Scientist: The target is TagF, a type VI secretion system-associated protein from Paracoccaceae: MAGGFGAFGKMPAVGDFFRIAPPPGFVEAWDPWLQQALLTGQQAFGGGWDAVYMSAPIWRFTLAAGVAGPTSVIGVLMPSVDRVGRRFPLTLACGMAPGPIGPVHFANDALFEALEDLALAALDDGMTRDKLAEGLAPLPAPVRPGALTRLARAGQTVIGIGASPLQAGLAAAHIGAIAGGQSLWSAELNGRSRLMLCSGLPGMAEIPAVFDVAAAAWNEEVGA

The starting binder is a nanobody, numbered sequentially along its chain: QWQLVESGGGLVQAGGSLRLSCTASGFTGRILLMGWYRQTAGNEREWVAFIFGESAIAYADSVKGRFTISRDNAKNTVYLQMNSLKPEDTAVYYCAAYELKRGRLTEYWGQGTPVTVSS

Predicted complex (target, then binder):
């Protein structure tokens, strides 16, 4: 079953911004946020910005409905460039019906790996906009681990049963405490795993952390 | 079993040229970028140049116009052509590669190749 994945951003084969069937309303929220994020990163890192940008991690993300358009969105965000080397990330994404984002985010490792592989392939000399569209088309719909997760409460104890993976069930139990539109982000670089849970899209104070897994905001001390 | 093999370092007089190479092999994931850093005694490693994907290139300001990075797509090999060398270019030059595998992005380093530029 095809997942309806699309793309937005830049890739080396294309001379300017491009889209392939992005989720409805997604680009209208996503593009201004990315533009501001790039400006913020440039200001934060100064002369080191090119190195930070090009070596930034690939982010997996899952957005609640309303965060960037009317649907929930799942996808990946990767540093990219256009044909003349102008920096702007490539996003691969699809829309989903509203629902809890934690279970979906942690249940789709195989889908995220396929998206990461395809995003990297977009950097190849032989890649074209049409070939990217061909690669997106067979990607499956996200797994939605619905009623299989059952949590029971006994006093202060939370017991998870039936979840697969159980970590997703426990994350869903705890992540759901943030009200309103949430976004969940994960990345791994150099053995460092990073996880962000934001109200809405990441704010500009969080942007250095988005581009650099070693940024001061990731200090293991609280709030550092 | 992965390897990054650097070569081409050595001693050269100011104004001279050297060509460094680095071949990546044994990686099972995709290589996101390759590039060069350098390190002088008592200092942190300094970025020199990256090649991202197959053709997107960036240079540190201190080497623009003198150094050229290039890639042989068939061999996962990057080159650093260093022209108009200055004594301040003296350093150990390290190849770096970033590999994506199963959701993990990992930075790998070569052993380094020393470059000495005499006045």
């Amino acid at each position: 079953m095809a997942g309806g994945f699309g793309a937005f951003g830049k890739m080396p084969a294309v001379g300017d911004f491009f889209r392939i069937a992005p989720p409805p309303g997604f680009v209208e929220a996503w593009d201004p946020w990315l533009q501001q994020a790039l400006l913020t990163g440039q200001q934060a890192f100064g002369g080191g910005w090119d190195a930070v940008y090009m070596s930034a991690p690939i982010w997996r993300f899952t957005l609640a409905a309303g965060v960037a358009g009317p649907t929930s969105v799942i996808g990946v965000l990767m540093p990219s460039v256009d044909r003349v080397g102008r920096r702007f990330p490539l996003t691969l994404a699809c829309g989903m019906a509203p629902g809890p984002i934690g279970p979906v985010h942690f249940a789709n490792d195989a889908l995220f790996e396929a998206l990461e592989d395809l995003a990297l392939a977009a950097l190849d000399d032989g890649m074209t906009r049409d070939k990217l569209a061909e690669g997106l088309a067979p990607l499956p719909a996200p797994v939605r681990p619905g009623a299989l997760t059952r949590l029971a409460r006994a006093g202060q104890t939370v017991i998870g049963i039936g979840a697969s993976p159980l970590q997703a069930g426990l994350a869903a139990a705890h992540i759901g405490a943030i009200a309103g539109g949430q976004s969940l982000w994960s990345a791994e670089l150099n053995g460092r795993s990073r996880l962000m849970l934001c109200s809405g899209l990441p704010g500009m104070a969080e942007i250095p952390a988005v581009f650099d897994v070693a940024a001061a905001a990731w200090n293991e001390e609280v709030g550092a | 079993q992965w390897q990054l093999v650097e070569s081409g370092g050595g001693l050269v007089q100011a104004g001279g040229s050297l060509r460094l190479s680095c071949t990546a092999s044994g990686f099972t994931g995709r290589i996101l970028l390759m590039g060069w850093y350098r390190q002088t005694a008592g200092n942190e490693r300094e970025w020199v140049a990256f090649i991202f994907g197959e053709s997107a290139i960036a240079y540190a300001d201190s080497v623009k116009g003198r150094f050229t990075i290039s890639r042989d797509n068939a061999k996962n090999t990057v080159y650093l052509q260093m022209n108009s060398l200055k004594p301040e270019d003296t350093a150990v030059y390290y190849c770096a590669a970033y590999e994506l595998k199963r959701g993990r992005l990992t930075e790998y380093w070569g052993q380094g190749t020393p470059v000495t530029v005499s006045s």

Where do they meet?

Colleague: All structures and outcomes here are computed predictions, not measurements. The binder's CDR1 lies by target Leu120 and Asp124. CDR2 covers target Met54, Pro79 and Leu123, with framework Trp47 alongside, and CDR3 pairs its backbone with target Glu188 and Asn190.

Scientist: Is phenylalanine in place of the binder's Thr106 deleterious to binding?

Colleague: Yes, it is predicted to be deleterious. This CDR3 threonine only grazes target Leu189 and Asn190. The variant has no reliable pose, so contacts cannot explain the loss. The starting sequence remains our working design.

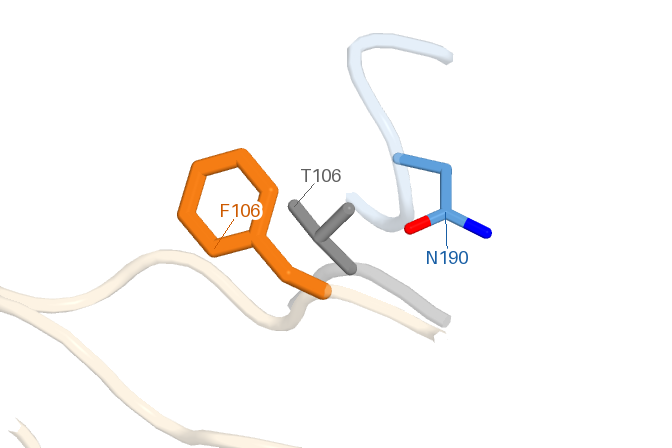
Phenylalanine (orange) in place of binder Thr106 (gray), with target Asn190 (blue). Each close-up shows one of several predicted models, with close polar atoms joined by dashes; the text follows the consensus of the predictions, so the two can differ.

Scientist: Tell me if tryptophan in place of Phe50, with tyrosine in place of Glu107, compromises binding.

Colleague: Yes, predicted binding is severely compromised. Binder Phe50 rests against target Ala51 and Met54, while binder Glu107 hydrogen-bonds to target Asn190. The variant cannot be placed with confidence, and either larger side chain could be responsible.

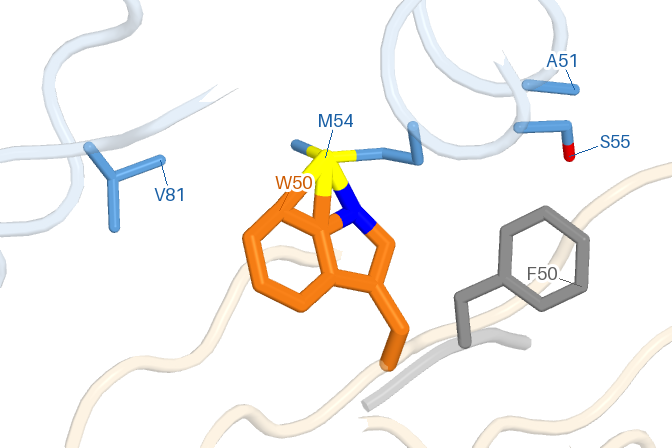
Tryptophan in place of binder Phe50, with target Ala51, Met54, Ser55 and Val81.

Scientist: Would lysine in place of Phe52 bind better or worse than the working design?

Colleague: Far better, by prediction, and it becomes the working design. In CDR2, phenylalanine lies against target Met54, Pro79, Ser80 and Leu123. Lysine still meets target Met54 and Leu123, and adds hydrogen bonds to the backbone of Met54 and Pro79. Its carbon chain probably supplies packing while its amine satisfies carbonyl oxygens, which a phenyl ring cannot do. Binder Phe50 also gains contact with target Ser55.

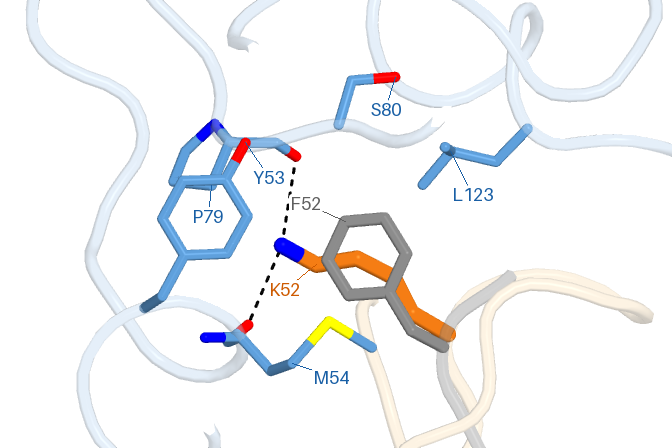
Lysine in place of binder Phe52, with target Met54, Pro79, Ser80 and Leu123.

Scientist: Will the target be bound less tightly with tyrosine in place of Gly53?

Colleague: Yes, much less tightly, as modelled. This CDR2 glycine just brushes target Leu123, whereas tyrosine presses against target Pro12, Leu123 and Asp124. Binder Asn73 gains a hydrogen bond to target Asp125, but binder Trp47 loses target Asp50. The added bulk may shift how the nanobody sits.

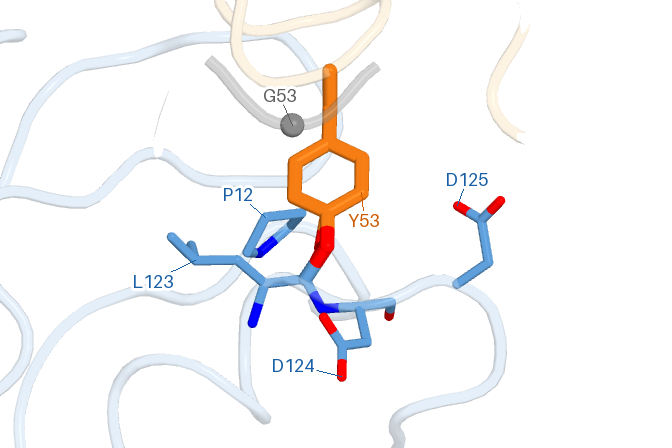
Tyrosine in place of binder Gly53, the old binder overlaid on the new pose, with target Pro12, Leu123 and Asp124.

Scientist: Does valine in place of Phe50, with tyrosine in place of Leu105, reduce affinity?

Colleague: Yes, it reduces predicted affinity. Valine touches target Met54, where phenylalanine covers Ala51 and Ser55, and binder Tyr98 also loses target Ser55. The new CDR3 tyrosine keeps leucine's contacts and adds packing and a hydrogen bond at target Ile58. Lost helix coverage may outweigh that gain, but neither edit is isolated.

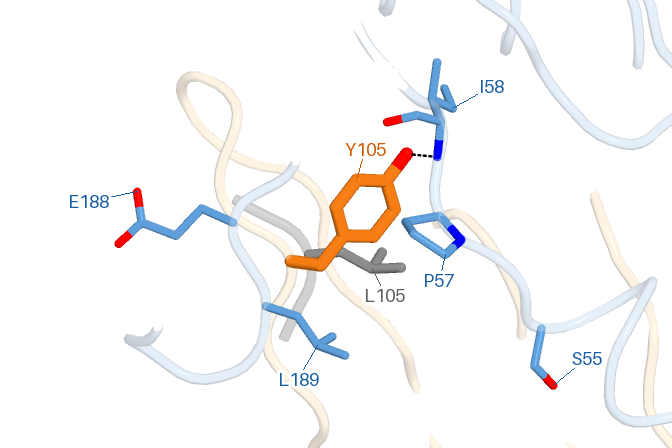
Tyrosine in place of binder Leu105, with target Pro57, Ile58, Glu188 and Leu189.

Scientist: Is tyrosine in place of Lys52 deleterious?

Colleague: Yes, strongly so in the prediction. Tyrosine contacts target Met54, Pro79 and Leu123 and hydrogen-bonds to the Pro79 backbone, but lacks lysine's bond to Met54. Binder Trp47 and Phe50 lose target Asp50 and Ser55, respectively. A rigid ring seems to suit this spot less than a flexible amine, even with a polar tip.

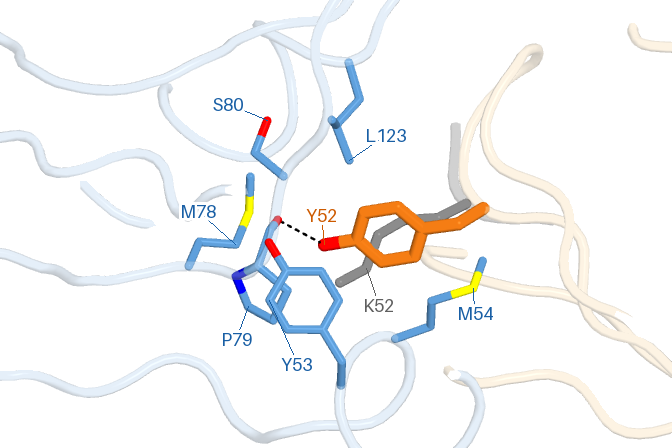
Tyrosine in place of binder Lys52, with target Met54, Pro79 and Leu123.

Scientist: Tell me if arginine in place of Leu32 compromises binding.

Colleague: Yes, computed binding is much weaker. Both CDR1 side chains lie against target Leu120, and arginine adds a salt bridge to target Asp124, so the contacts don't explain the drop. Binder Arg30 already pairs with that aspartate, and another positive charge nearby may be costly.

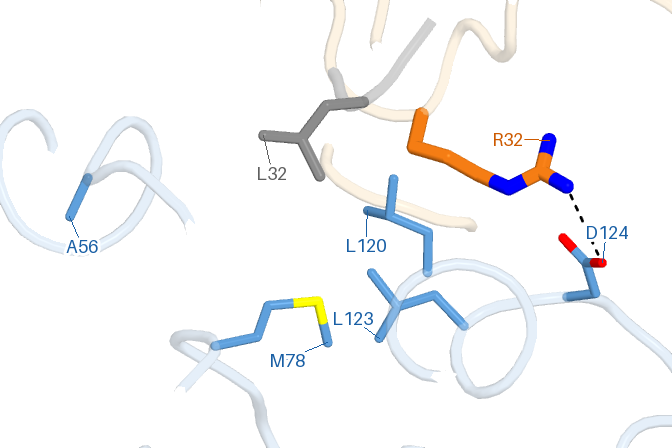
Arginine in place of binder Leu32, with target Leu120, Leu123 and Asp124.

Scientist: Would the design with leucine in place of Gly53 bind better or worse?

Colleague: Far worse, as predicted. Like tyrosine, leucine reaches target Pro12, Leu123 and Asp124, where glycine makes almost no contact. Binder Lys52 loses its hydrogen bond to target Pro79, and binder Trp47 and Glu54 lose packing against target Asp50 and Asp125, respectively. Both substitutions suggest that glycine's small size lets its neighbours settle.

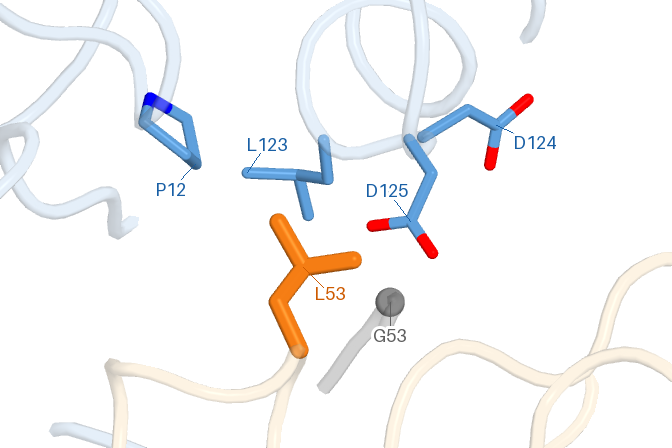
Leucine in place of binder Gly53, with target Pro12, Leu123, Asp124 and Asp125.

Scientist: Will binding be less tight with tyrosines in place of Leu33 and Thr106?

Colleague: Yes, it is expected to be far less tight. The binder's leucine only skims target Met54 and Ser55, and its threonine target Asn190. Light contact need not mean room for a ring, though without a trustworthy pose the cause stays open.

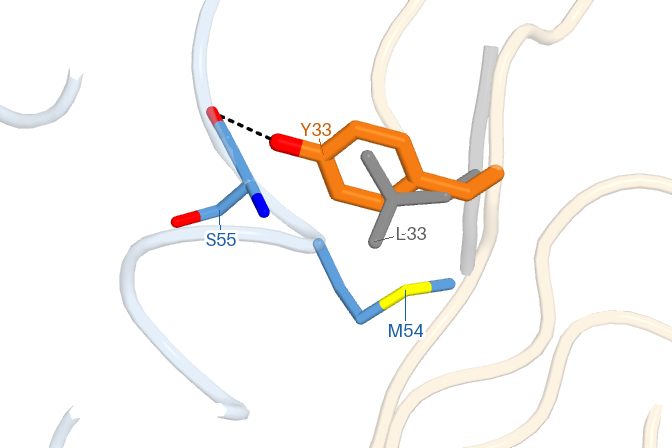
Tyrosine in place of binder Leu33, with target Met54 and Ser55.

Scientist: Does asparagine in place of Ala58, with aspartate in place of Tyr59, reduce affinity?

Colleague: Yes, modelled affinity falls sharply. Asparagine keeps alanine's contact with target Met54 and hydrogen-bonds to target Arg87, while binder Tyr98 gains target Leu189. However, binder Trp47 and Phe50 lose target Asp50 and Ser55. Binder position 59 scarcely meets target Asp50 either way, but an acid there might be repelled. Either CDR2 edit could be the cause.

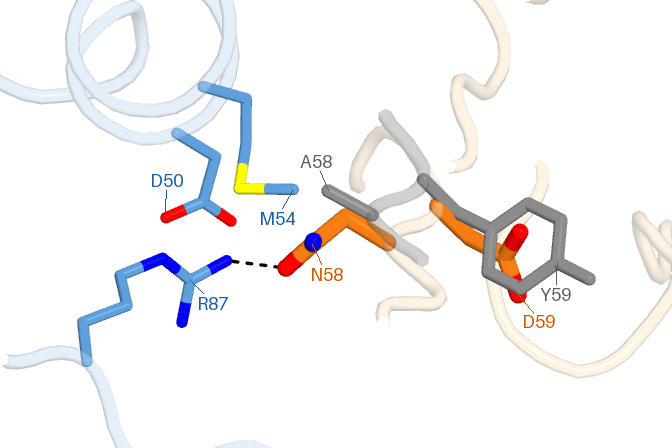
Asparagine and aspartate in place of binder Ala58 and Tyr59, with target Asp50, Met54 and Arg87.

Scientist: Is histidine in place of Gly103 deleterious?

Colleague: Yes, predicted binding weakens. This CDR3 glycine sits lightly by target Arg60, Glu113, Glu116 and Glu188. Histidine leans on that arginine and hydrogen-bonds to target Glu188, which doesn't account for a loss. The loop may need glycine's backbone freedom.

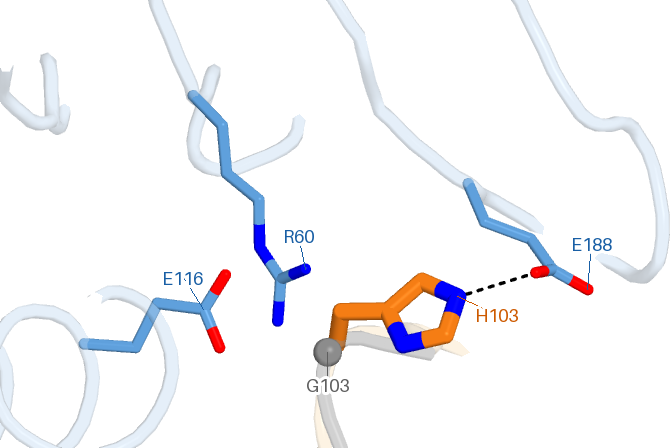
Histidine in place of binder Gly103, with target Arg60, Glu116 and Glu188.

Scientist: Tell me if glutamine in place of Leu105 compromises binding.

Colleague: It doesn't; it strengthens predicted binding and joins Lys52 in the working design. Glutamine keeps leucine's contact with target Pro57 and its backbone pairing with target Glu188 and Asn190. It trades packing against target Leu189 for Ile58 and hydrogen-bonds to that residue's backbone, although binder Lys52 loses packing against target Met54. The amide probably helps by satisfying a backbone group. Tyrosine bonds there too, but it is bulkier and its effect is mixed with another edit's.

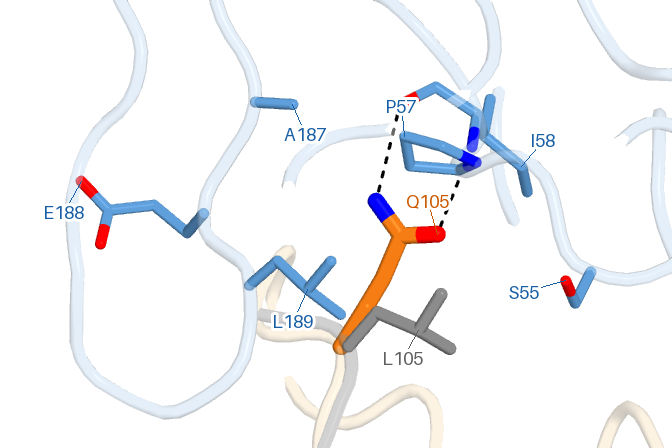
Glutamine in place of binder Leu105, with target Pro57, Ile58, Glu188 and Leu189.

Scientist: Would arginine in place of the binder's Ser55, with serine in place of Tyr98, bind better or worse?

Colleague: Neither; the prediction is about the same, so the working design stays. Where binder Ser55 hardly reaches target Pro12, arginine contacts target Pro12, Asp124 and Asp125, forms a salt bridge with the last, and hydrogen-bonds to the target backbone at Pro12 and Leu123. Meanwhile, shortening binder Tyr98 removes its contact with target Ser55. A gain and a loss may cancel, or both may matter little.

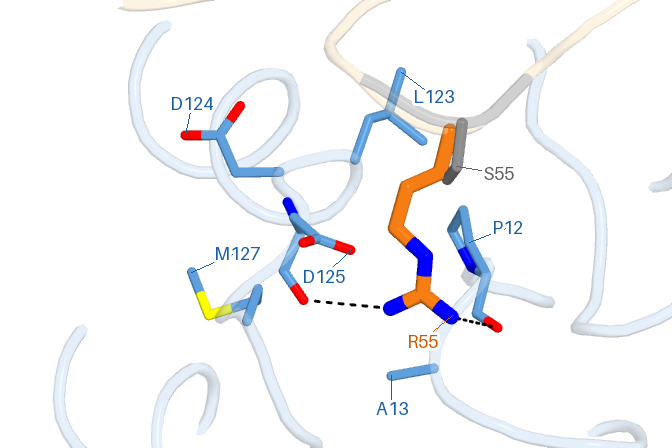
Arginine in place of binder Ser55, with target Pro12, Leu123, Asp124 and Asp125.

Scientist: Will the target be bound less tightly with phenylalanine in place of Lys52 and valine in place of Glu54?

Colleague: Yes, far less tightly, by prediction. Phenylalanine packs more widely but forfeits lysine's hydrogen bond to target Met54. Binder Glu54, despite sharing the charge of target Asp124 and Asp125, lies against them and bonds to the target backbone at Leu123 and Asp125; valine merely grazes Asp125. Binder Trp47 and Phe50 lose contacts too. This pair alone cannot separate the costs.

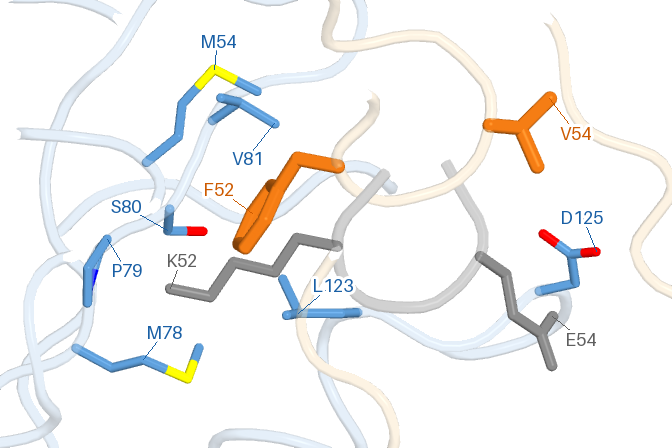
Phenylalanine and valine in place of binder Lys52 and Glu54, with target Met54, Pro79, Leu123 and Asp125.

Scientist: Does phenylalanine in place of Lys52 reduce affinity on its own?

Colleague: Yes, it greatly reduces computed affinity. The ring touches target Met54 and Leu123, but the hydrogen bond to the Met54 backbone disappears, and binder Leu33 loses target Ser55. This edit suffices for a large drop, which supports the importance of lysine's amine and leaves valine's effect unknown.

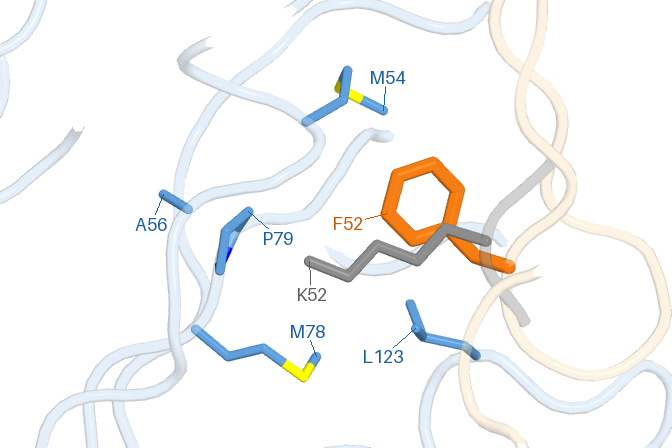
Phenylalanine in place of binder Lys52, with target Met54, Pro79 and Leu123.

Scientist: Is tyrosine in place of Arg30, with proline in place of Arg102, deleterious?

Colleague: Yes, highly deleterious, as modelled. Tyrosine stays against target Leu120 but swaps the salt bridge with target Asp124 for a hydrogen bond. Proline moves into fuller contact with target Glu113. Binder Gly103 gains a hydrogen bond to target Glu116, while binder Leu100 and Gln105 lose packing against target Glu116 and Ile58. Lost charge pairing, a reshaped CDR3, or both could be responsible.

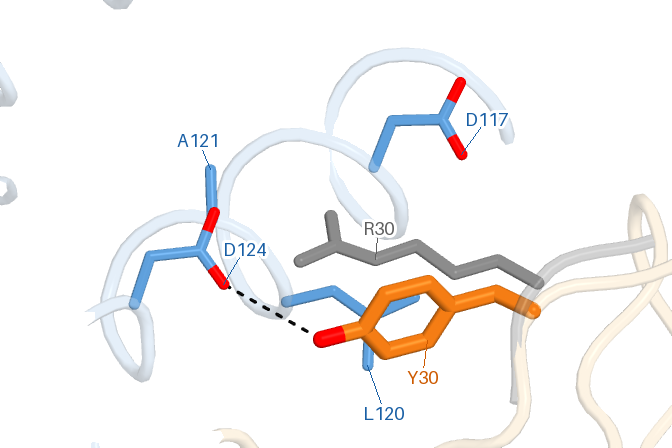
Tyrosine in place of binder Arg30, with target Leu120 and Asp124.

Scientist: Would tyrosine in place of Leu32, with asparagine in place of Thr106, bind better or worse?

Colleague: Better, by prediction, and both enter the working design. Tyrosine keeps leucine's contact with target Leu120 without the charge arginine brings. Asparagine hydrogen-bonds to the backbone of target Asn190, which threonine only brushes, and binder Ser55 gains a hydrogen bond to target Asp125. These bonds may explain the gain, but neither edit can be credited alone.

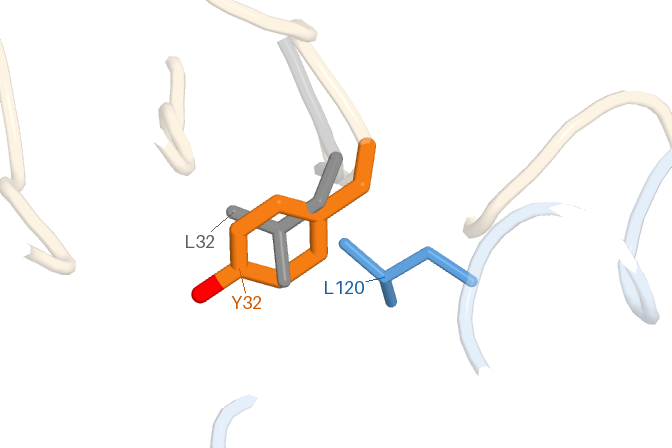
Tyrosine in place of binder Leu32, with target Leu120.

Scientist: Which design ranks highest overall?

Colleague: The one carrying Tyr32, Lys52, Gln105 and Asn106. Its interface is confidently modelled, and it is predicted to bind far better than the start: QWQLVESGGGLVQAGGSLRLSCTASGFTGRIYLMGWYRQTAGNEREWVAFIKGESAIAYADSVKGRFTISRDNAKNTVYLQMNSLKPEDTAVYYCAAYELKRGRQNEYWGQGTPVTVSS

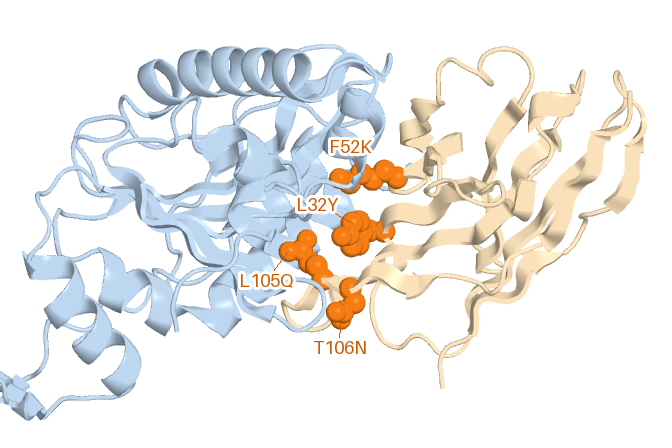
The whole final complex, with the target pale blue, the binder pale orange and side chains that differ from the start as orange spheres.

Scientist: What does this target want from a binder?

Colleague: The predictions favor polar side chains that reach the target's backbone. The clearest is binder Lys52, bonding to target Met54 and Pro79, followed by binder Gln105 at target Ile58. Binder Asn106 at target Asn190 fits the pattern, though it is supported only together with Tyr32.

Around these, the favored design keeps binder Trp47 and Phe50 as aromatic cover for the target helix spanning Asp50 to Ser55. Binder Tyr32 and Leu100 cover target Leu120, binder Arg30 pairs with target Asp124, and CDR3 holds its backbone pairing with target Glu188 and Asn190.

On the binder, the predictions disfavor rings at 52, bulky replacements for Gly53 or Gly103, arginine at 32 and phenylalanine at 106. Replacing Phe50 or Arg30 also looks risky, though that evidence comes from paired edits. Extra contacts alone are a poor guide, since several designs add them and still lose predicted affinity, often while giving up contacts elsewhere.